Mutating a nanobody against an antibiotic biosynthesis monooxygenase

The target is an antibiotic biosynthesis monooxygenase from an unclassified Aureimonas, or possibly one domain of it: MSDKVFVFAQVIPHEGKADALREALQALVAHTRTEAGFIQYDLHESTEKPDHFAFYEVWADQAALDAHAGSNFMKAHSTRTAEWVQSVSIKTYCKI

The starting binder is a nanobody: EVQLVESGGGLVQAGGSLRLSCVASGITINRGFHAWYRQPPGNERDWVATILRRYTDYADSVKGRFTVSRDNAKNTLYLQMNSLEPEDTATYYCWDGEDDIWGQGTLVTVSS

Predicted complex (target, then binder):
């Protein structure tokens, strides 16, 4: 029985903030690869809408995802980027 | 051989300062992802500070007290630690995110 959690997220920066946000998101990707329960954490940039970003994530279980979301890194990341982000969409799935 | 070697740890009184160094060999510390992590006795390793190019960020518990920096000429990453508290006691690890390489760690003990 698989407990894996799959996440699709989109992050859209405010005008003029894309370069700063991209750098912060790249740092988040690098850090996330050190976390327990990490399986996949890929950052993408839209081919249709410049500077729109998307994540595809796979976590070993919900506890791993929860730990990532509540981590000291994520707290600092969210504070640093709050004024750069226009919108965020985060959707979680289980595989069928 | 690719290696990261931390140094500068030791025993220091609360309120004191230390500067940790991480000397790289076999790779160049330049514009890639580098970070400091720490592992308090009996606890999980936790993130301290990140540097990517000119971008830096810090865990809330150390912000304002710790500064990460890089000296490309010396191929060395630094962590300046000021206003040290007993809760800062840990083994400190340097990490190169480009190649996923960890140092062996340097112990910092902060006495009250």
């Amino acid at each position: 029985m698989s407990d894996k959690v799959f996440v699709f997220a989109q992050v859209i920066p405010h005008e003029g903030k894309a370069d700063a946000l991209r750098e912060a998101l790249q740092a988040l990707v690098a850090h996330t690869r050190t976390e327990a329960g990490f399986i996949q954490y890929d950052l993408h940039e839209s081919t249709e809408k410049p500077d729109h970003f998307a994540f595809y994530e796979v976590w070993a279980d919900q506890a791993a995802l929860d730990a990532h979301a509540g981590s000291n890194f994520m707290k600092a990341h969210s504070t640093r980027t709050a004024e750069w982000v226009q919108s965020v969409s985060i959707k979680t799935y289980c595989k069928i | 051989e690719v290696q990261l070697v931390e140094s500068g740890g030791g025993l220091v009184q609360a309120g004191g300062s230390l500067r940790l160094s991480c000397v790289a060999s076999g790779i160049t510390i330049n514009r890639g992802f580098h970070a400091w992590y720490r592992q308090p006795p009996g606890n999980e390793r936790d993130w301290v500070a990140t540097i990517l190019r000119r971008y830096t960020d810090y865990a809330d518990s150390v912000k304002g007290r710790f500064t990460v920096s890089r000296d490309n000429a010396k191929n060395t990453l630094y962590l300046q630690m000021n206003s040290l508290e007993p809760e800062d006691t840990a083994t400190y690890y340097c990490w190169d995110g480009e190649d996923d390489i960890w140092g062996q760690g340097t112990l910092v003990t902060v006495s009250s």

The site is largely helical. One target segment presents Glu23, Ala24, Gln26, Ala27, Ala30, His31, Arg33 and Thr34, and another presents Asn72, Phe73, Lys75, Ala76 and Arg80. The nanobody, numbered sequentially rather than by an antibody scheme, meets them with its three CDR loops and part of its framework. All structures and outcomes described here are computed predictions, not measurements. Each candidate is made from, and compared with, the best design so far.

The first candidate mutates binder Tyr58 to Ile. This CDR2 tyrosine only grazes target Ala76. The mutation is predicted to destabilize the complex severely, and no reliable pose emerges. So slight a contact does not explain the loss, although the tyrosine may help support its own loop.

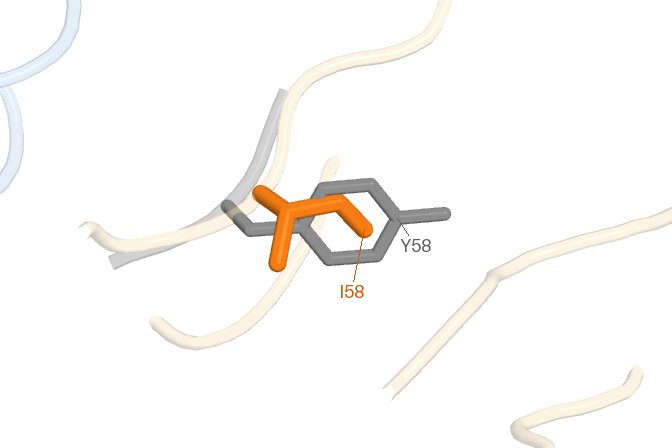
Tyr58 to Ile, with no target residue near enough to draw; in the close-ups the old side chain is gray, the new one orange and target residues blue. Throughout, dashed lines are the polar contacts of just the one model drawn; only those that persist from model to model count as bonds in the text.

The next candidate changes the same Tyr58 to Lys, putting a flexible, charged chain at the edge of target Ala76. It is predicted to bind far worse, again without a dependable pose. Since branched and charged replacements fare alike, the aromatic ring may matter here. Tyr58 stays.

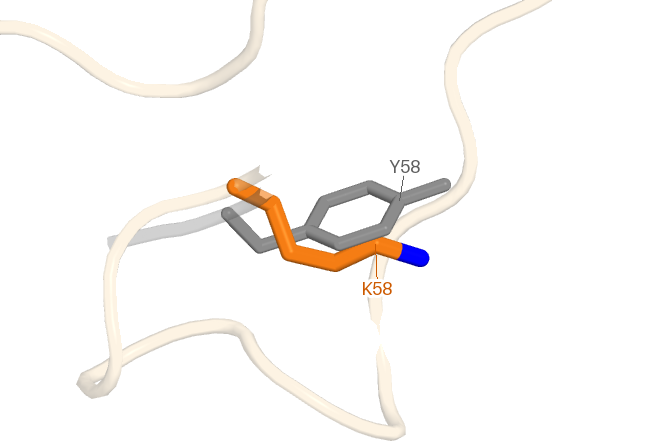
Tyr58 to Lys, with no target residue close enough to be drawn.

Binder Tyr55, also in CDR2, lies against target Glu23, Ala24, Ala27 and Arg80. Mutating Tyr55 to Phe removes only its hydroxyl group. The change is predicted to be tolerated, with no clear gain, and is not carried forward. Phenylalanine touches the same residues, which suggests that the ring does the work and the hydroxyl is dispensable.

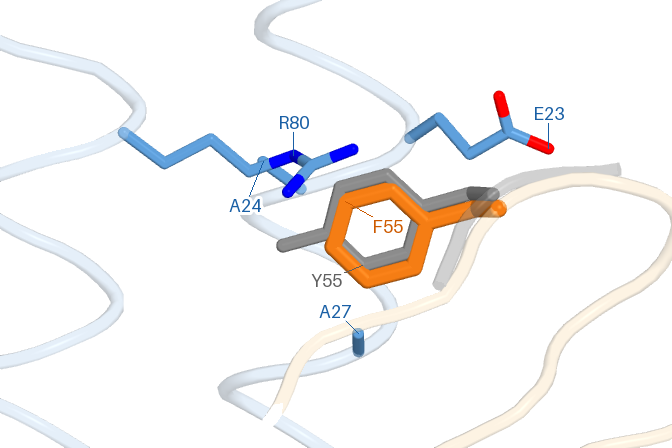
Tyr55 to Phe, with target Glu23, Ala24, Ala27 and Arg80.

Changing Tyr55 to His offers that same patch a smaller, more polar ring. This is predicted to impair binding, and the nanobody cannot be placed with confidence. Alanines expose a flat, nonpolar surface, which histidine probably covers less well than a six-membered carbon ring does.

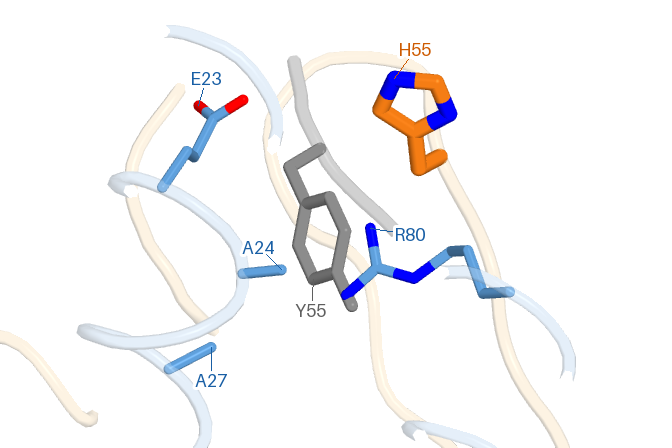
Tyr55 to His, with target Glu23, Ala24, Ala27 and Arg80.

In CDR2, binder Asp57 forms a salt bridge with target Arg80, and the next mutation takes Asp57 to Thr. Predicted binding is essentially unchanged, so the aspartate is kept. The threonine rests on target Phe73, while binder Tyr37 gains a hydrogen bond to target Thr34. Either the salt bridge contributes little, as is common for exposed charge pairs, or the new contacts make up for it.

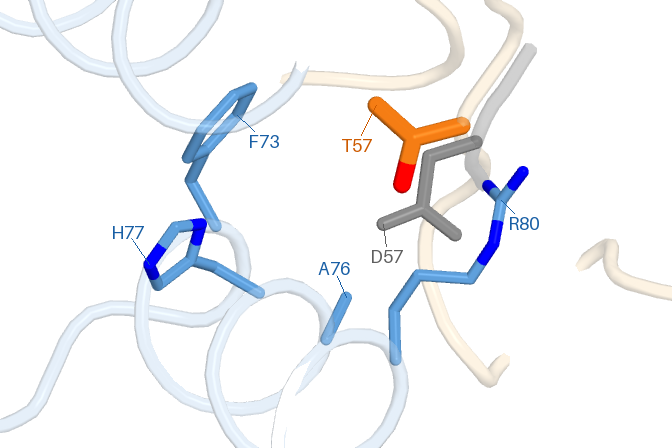
Asp57 to Thr, with target Phe73, Ala76, His77 and Arg80.

Another candidate mutates Tyr55 to Gln, replacing the ring that spans target Glu23, Ala24, Ala27 and Arg80 with a polar amide. The mutation is predicted to be damaging. Glutamine touches and hydrogen bonds to Arg80 but leaves the rest of the patch. Binder Asp46 also loses its hydrogen bond to target Asn72, and binder Thr56 its backbone hydrogen bond to Arg80. The new polar contact seems a poor exchange for broad packing.

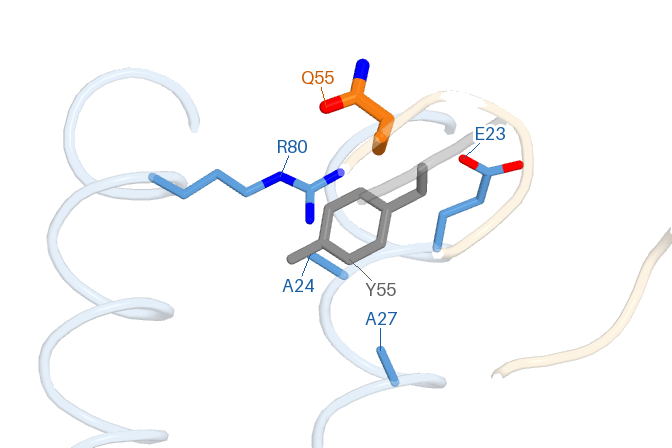
Tyr55 to Gln, with target Glu23, Ala24, Ala27 and Arg80.

Mutating Tyr55 to Val presents the same target residues with a short, branched, nonpolar group. Binding is predicted to be greatly impaired, and no convincing pose is found. Hydrophobicity alone is apparently not enough. Taken together, the variants suggest that position 55 needs a large, flat, mostly nonpolar ring that reaches from one target helix to the other.

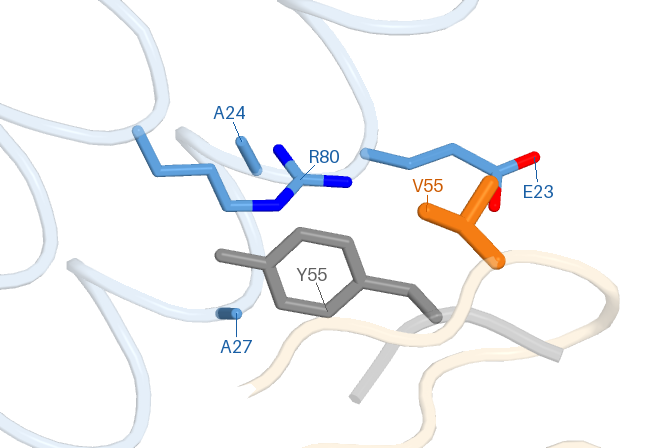
Tyr55 to Val, with target Glu23, Ala24, Ala27 and Arg80.

Binder Arg53 in CDR2 makes a salt bridge with target Glu23. A candidate changing Arg53 to Ile is predicted to bind about as well as the best design so far, and is set aside. Residue 53 now hydrogen bonds to Glu23 through backbone, and the neighboring binder Arg54 takes over the salt bridge, adding packing and a backbone hydrogen bond. Meanwhile, binder Asp46 loses its bond to target Asn72, and binder Tyr55 slips off target Ala27. The second arginine appears to compensate for the first.

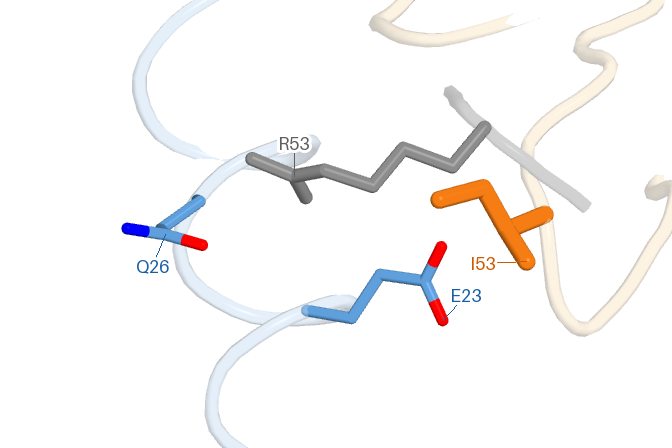
Arg53 to Ile, with target Glu23 and Gln26.

Next comes Asp57 to Tyr, which puts a large ring in place of the binder's charged partner for target Arg80. This is predicted to destabilize the complex, and the pose becomes uncertain. Because threonine is tolerated here without the charge, bulk is the likelier cause.

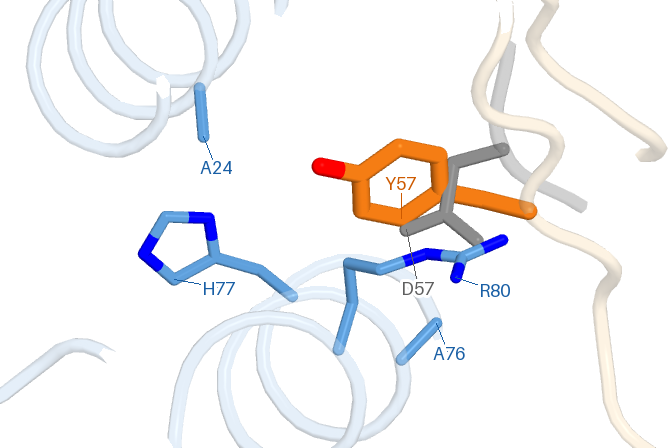
Asp57 to Tyr, with target Ala24, Ala76, His77 and Arg80.

In CDR1, binder Phe33 sits on target Ala27 and Ala30. Mutating Phe33 to Trp enlarges the aromatic group. The candidate is predicted to bind far worse and yields no trustworthy pose. Small alanines let a ring come close to the helix backbone, and there may be little room left for the larger indole.

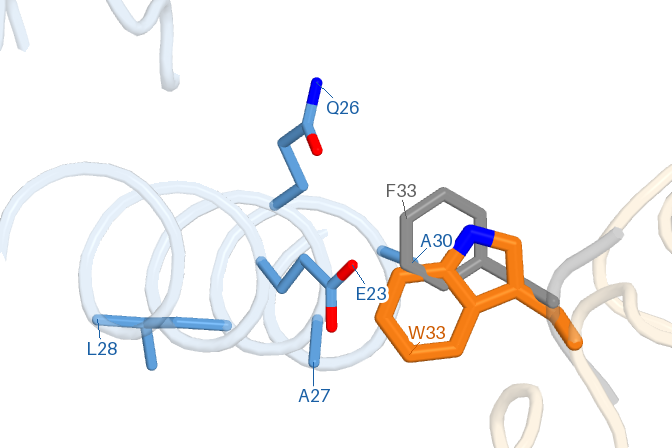
Phe33 to Trp, with target Glu23, Gln26, Ala27, Leu28 and Ala30.

The following candidate changes Arg53 to Gly, removing the side chain that pairs with target Glu23. The mutation is predicted to be highly damaging, with no reliable placement of the binder. Lost charge is unlikely to be the whole reason, since isoleucine is tolerated. Glycine may instead leave this part of the loop too flexible.

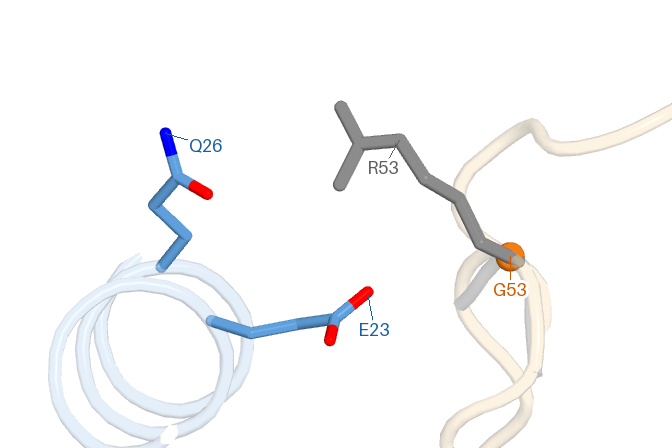
Arg53 to Gly, laid onto the earlier design's pose, with target Glu23 and Gln26.

Mutating binder Phe33 to Arg trades the ring on target Ala27 and Ala30 for a long, positive side chain. A large destabilization of the complex is predicted, and no pose is well supported. Alanines offer nothing to pair with a charge. Along with the tryptophan result, this suggests that the position is sensitive to both size and polarity.

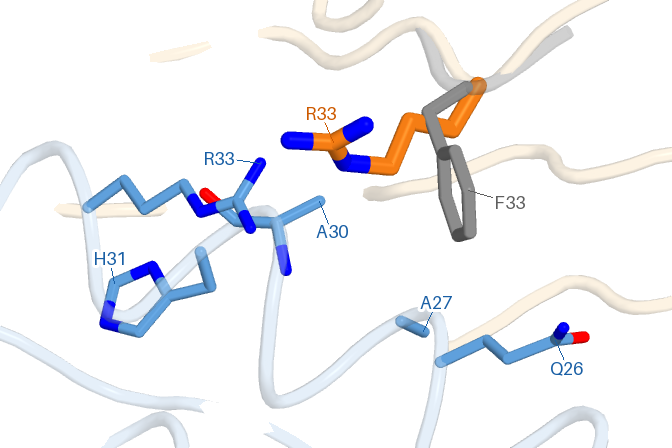
Phe33 to Arg, laid onto the earlier design's pose, with target Gln26, Ala27, Ala30, His31 and Arg33.

Binder Asp100, in CDR3, has no consistent contact with the target. Changing Asp100 to Arg reverses its charge. The mutation is predicted to improve binding, and this candidate becomes the best design so far. The arginine packs against target Arg33, bringing like charges close together. Arginines can stack their flat guanidinium groups, which might offset the repulsion, but the contacts do not clearly explain the gain.

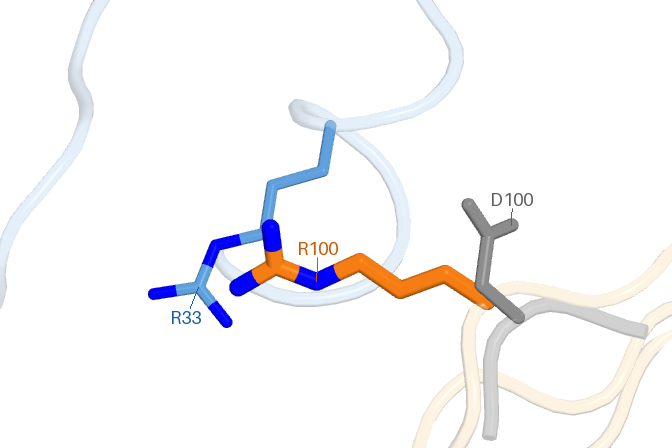
Asp100 to Arg, with target Arg33.

With Arg100 in place, binder Trp95 in CDR3 rests on target Thr34. A candidate mutating Trp95 to Thr is predicted to bind worse. The threonine makes no lasting target contact. Binder Phe33 also loses its packing on target Ala27, binder Tyr37 its packing on target His31, and binder Arg100 its proximity to target Arg33. The large indole probably both reaches the helix and helps seat its neighbors, so it is retained.

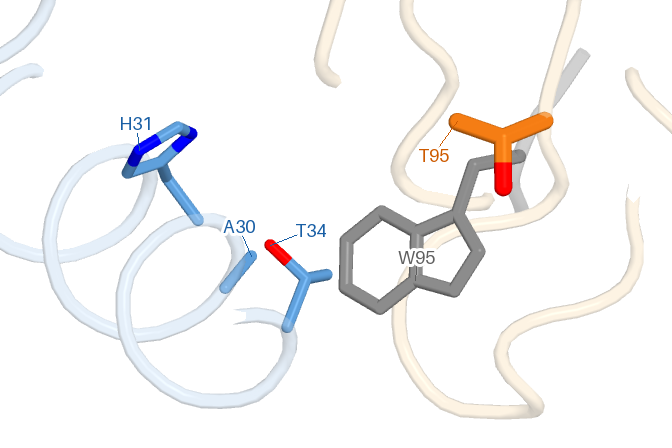
Trp95 to Thr, with target Ala30, His31 and Thr34.

The mutation of Phe33 to Trp is now made in the Arg100 design, where the binder's phenylalanine touches target Ala27, Ala30 and His31. It is predicted to impair binding severely. Tryptophan touches the same residues, so the contacts alone do not account for the result. A strained fit remains plausible, as touching the same partners need not mean fitting them equally well.

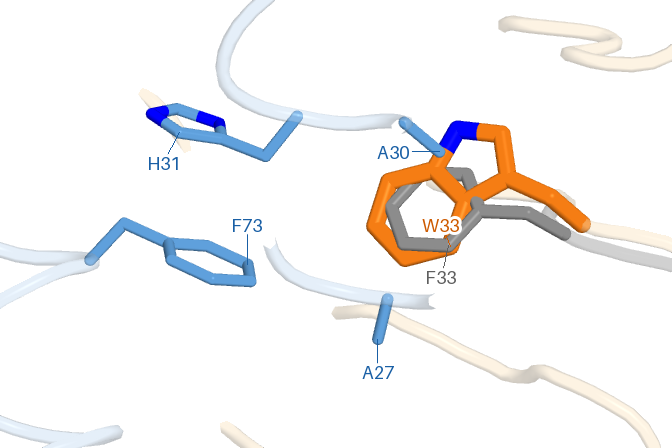
Phe33 to Trp in the Arg100 design, with target Ala27, Ala30, His31 and Phe73.

Binder Leu52 in CDR2 lies against target Gln26 and Ala27 in the best design so far. Mutating Leu52 to Gly removes its side chain. The change is predicted to be strongly advantageous and is carried forward. Glycine itself only brushes target Glu23, but binder Phe33 gains packing on Glu23 and Gln26 while leaving His31, and binder Arg53 gains a backbone hydrogen bond to Glu23. Binder Arg100 is no longer close to the like charge of target Arg33. Removing the leucine probably makes room for the phenylalanine and the loop to settle against the helix.

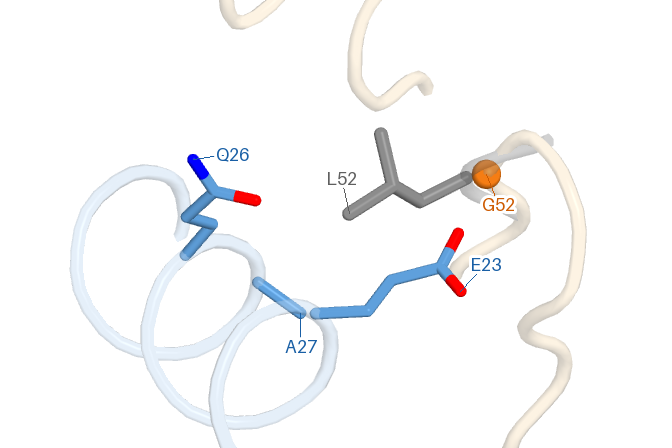
Leu52 to Gly, with target Glu23, Gln26 and Ala27.

The best design overall combines Asp100 to Arg with Leu52 to Gly. It has a confidently modelled interface and is predicted to bind far better than the starting nanobody: EVQLVESGGGLVQAGGSLRLSCVASGITINRGFHAWYRQPPGNERDWVATIGRRYTDYADSVKGRFTVSRDNAKNTLYLQMNSLEPEDTATYYCWDGEDRIWGQGTLVTVSS

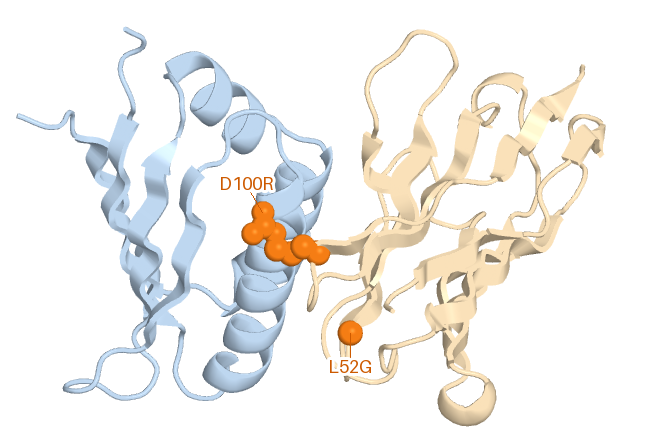
The whole final complex, with the target pale blue, the binder pale orange and the side chains that differ from the start as orange spheres.

For this target, the predictions favor well-fitted aromatic rings on the alanine-rich helical surface. Binder position 33 suits phenylalanine, covering target Glu23, Gln26, Ala27 and Ala30. Position 55 suits tyrosine or phenylalanine, spanning target Glu23, Ala24, Ala27 and Arg80, and position 95 suits tryptophan against target Thr34. Glycine is favored at 52, apparently because it leaves room. Tyr58 and Arg100 are also favored, though their contacts do not show why.

Other modelled contacts surround this core. Binder Arg53 and Arg54 make backbone hydrogen bonds with target Glu23, and Thr56 makes one with target Arg80. In the framework, which no candidate tests, Tyr37 meets target His31, Trp47 covers target Asn72, Phe73 and Ala76, and Trp102 touches target Thr34. Binder Arg45 hydrogen bonds to the Thr34 backbone and Asp46 to Asn72, while Asp60 pairs with target Lys75.

The starting salt bridges from binder positions 53 and 57 each appear replaceable, with isoleucine and threonine tolerated there respectively. The predictions argue against tryptophan or arginine at 33, glycine at 53, smaller or more polar side chains at 55, a bulky ring at 57, and giving up the aromatic residues at 58 and 95.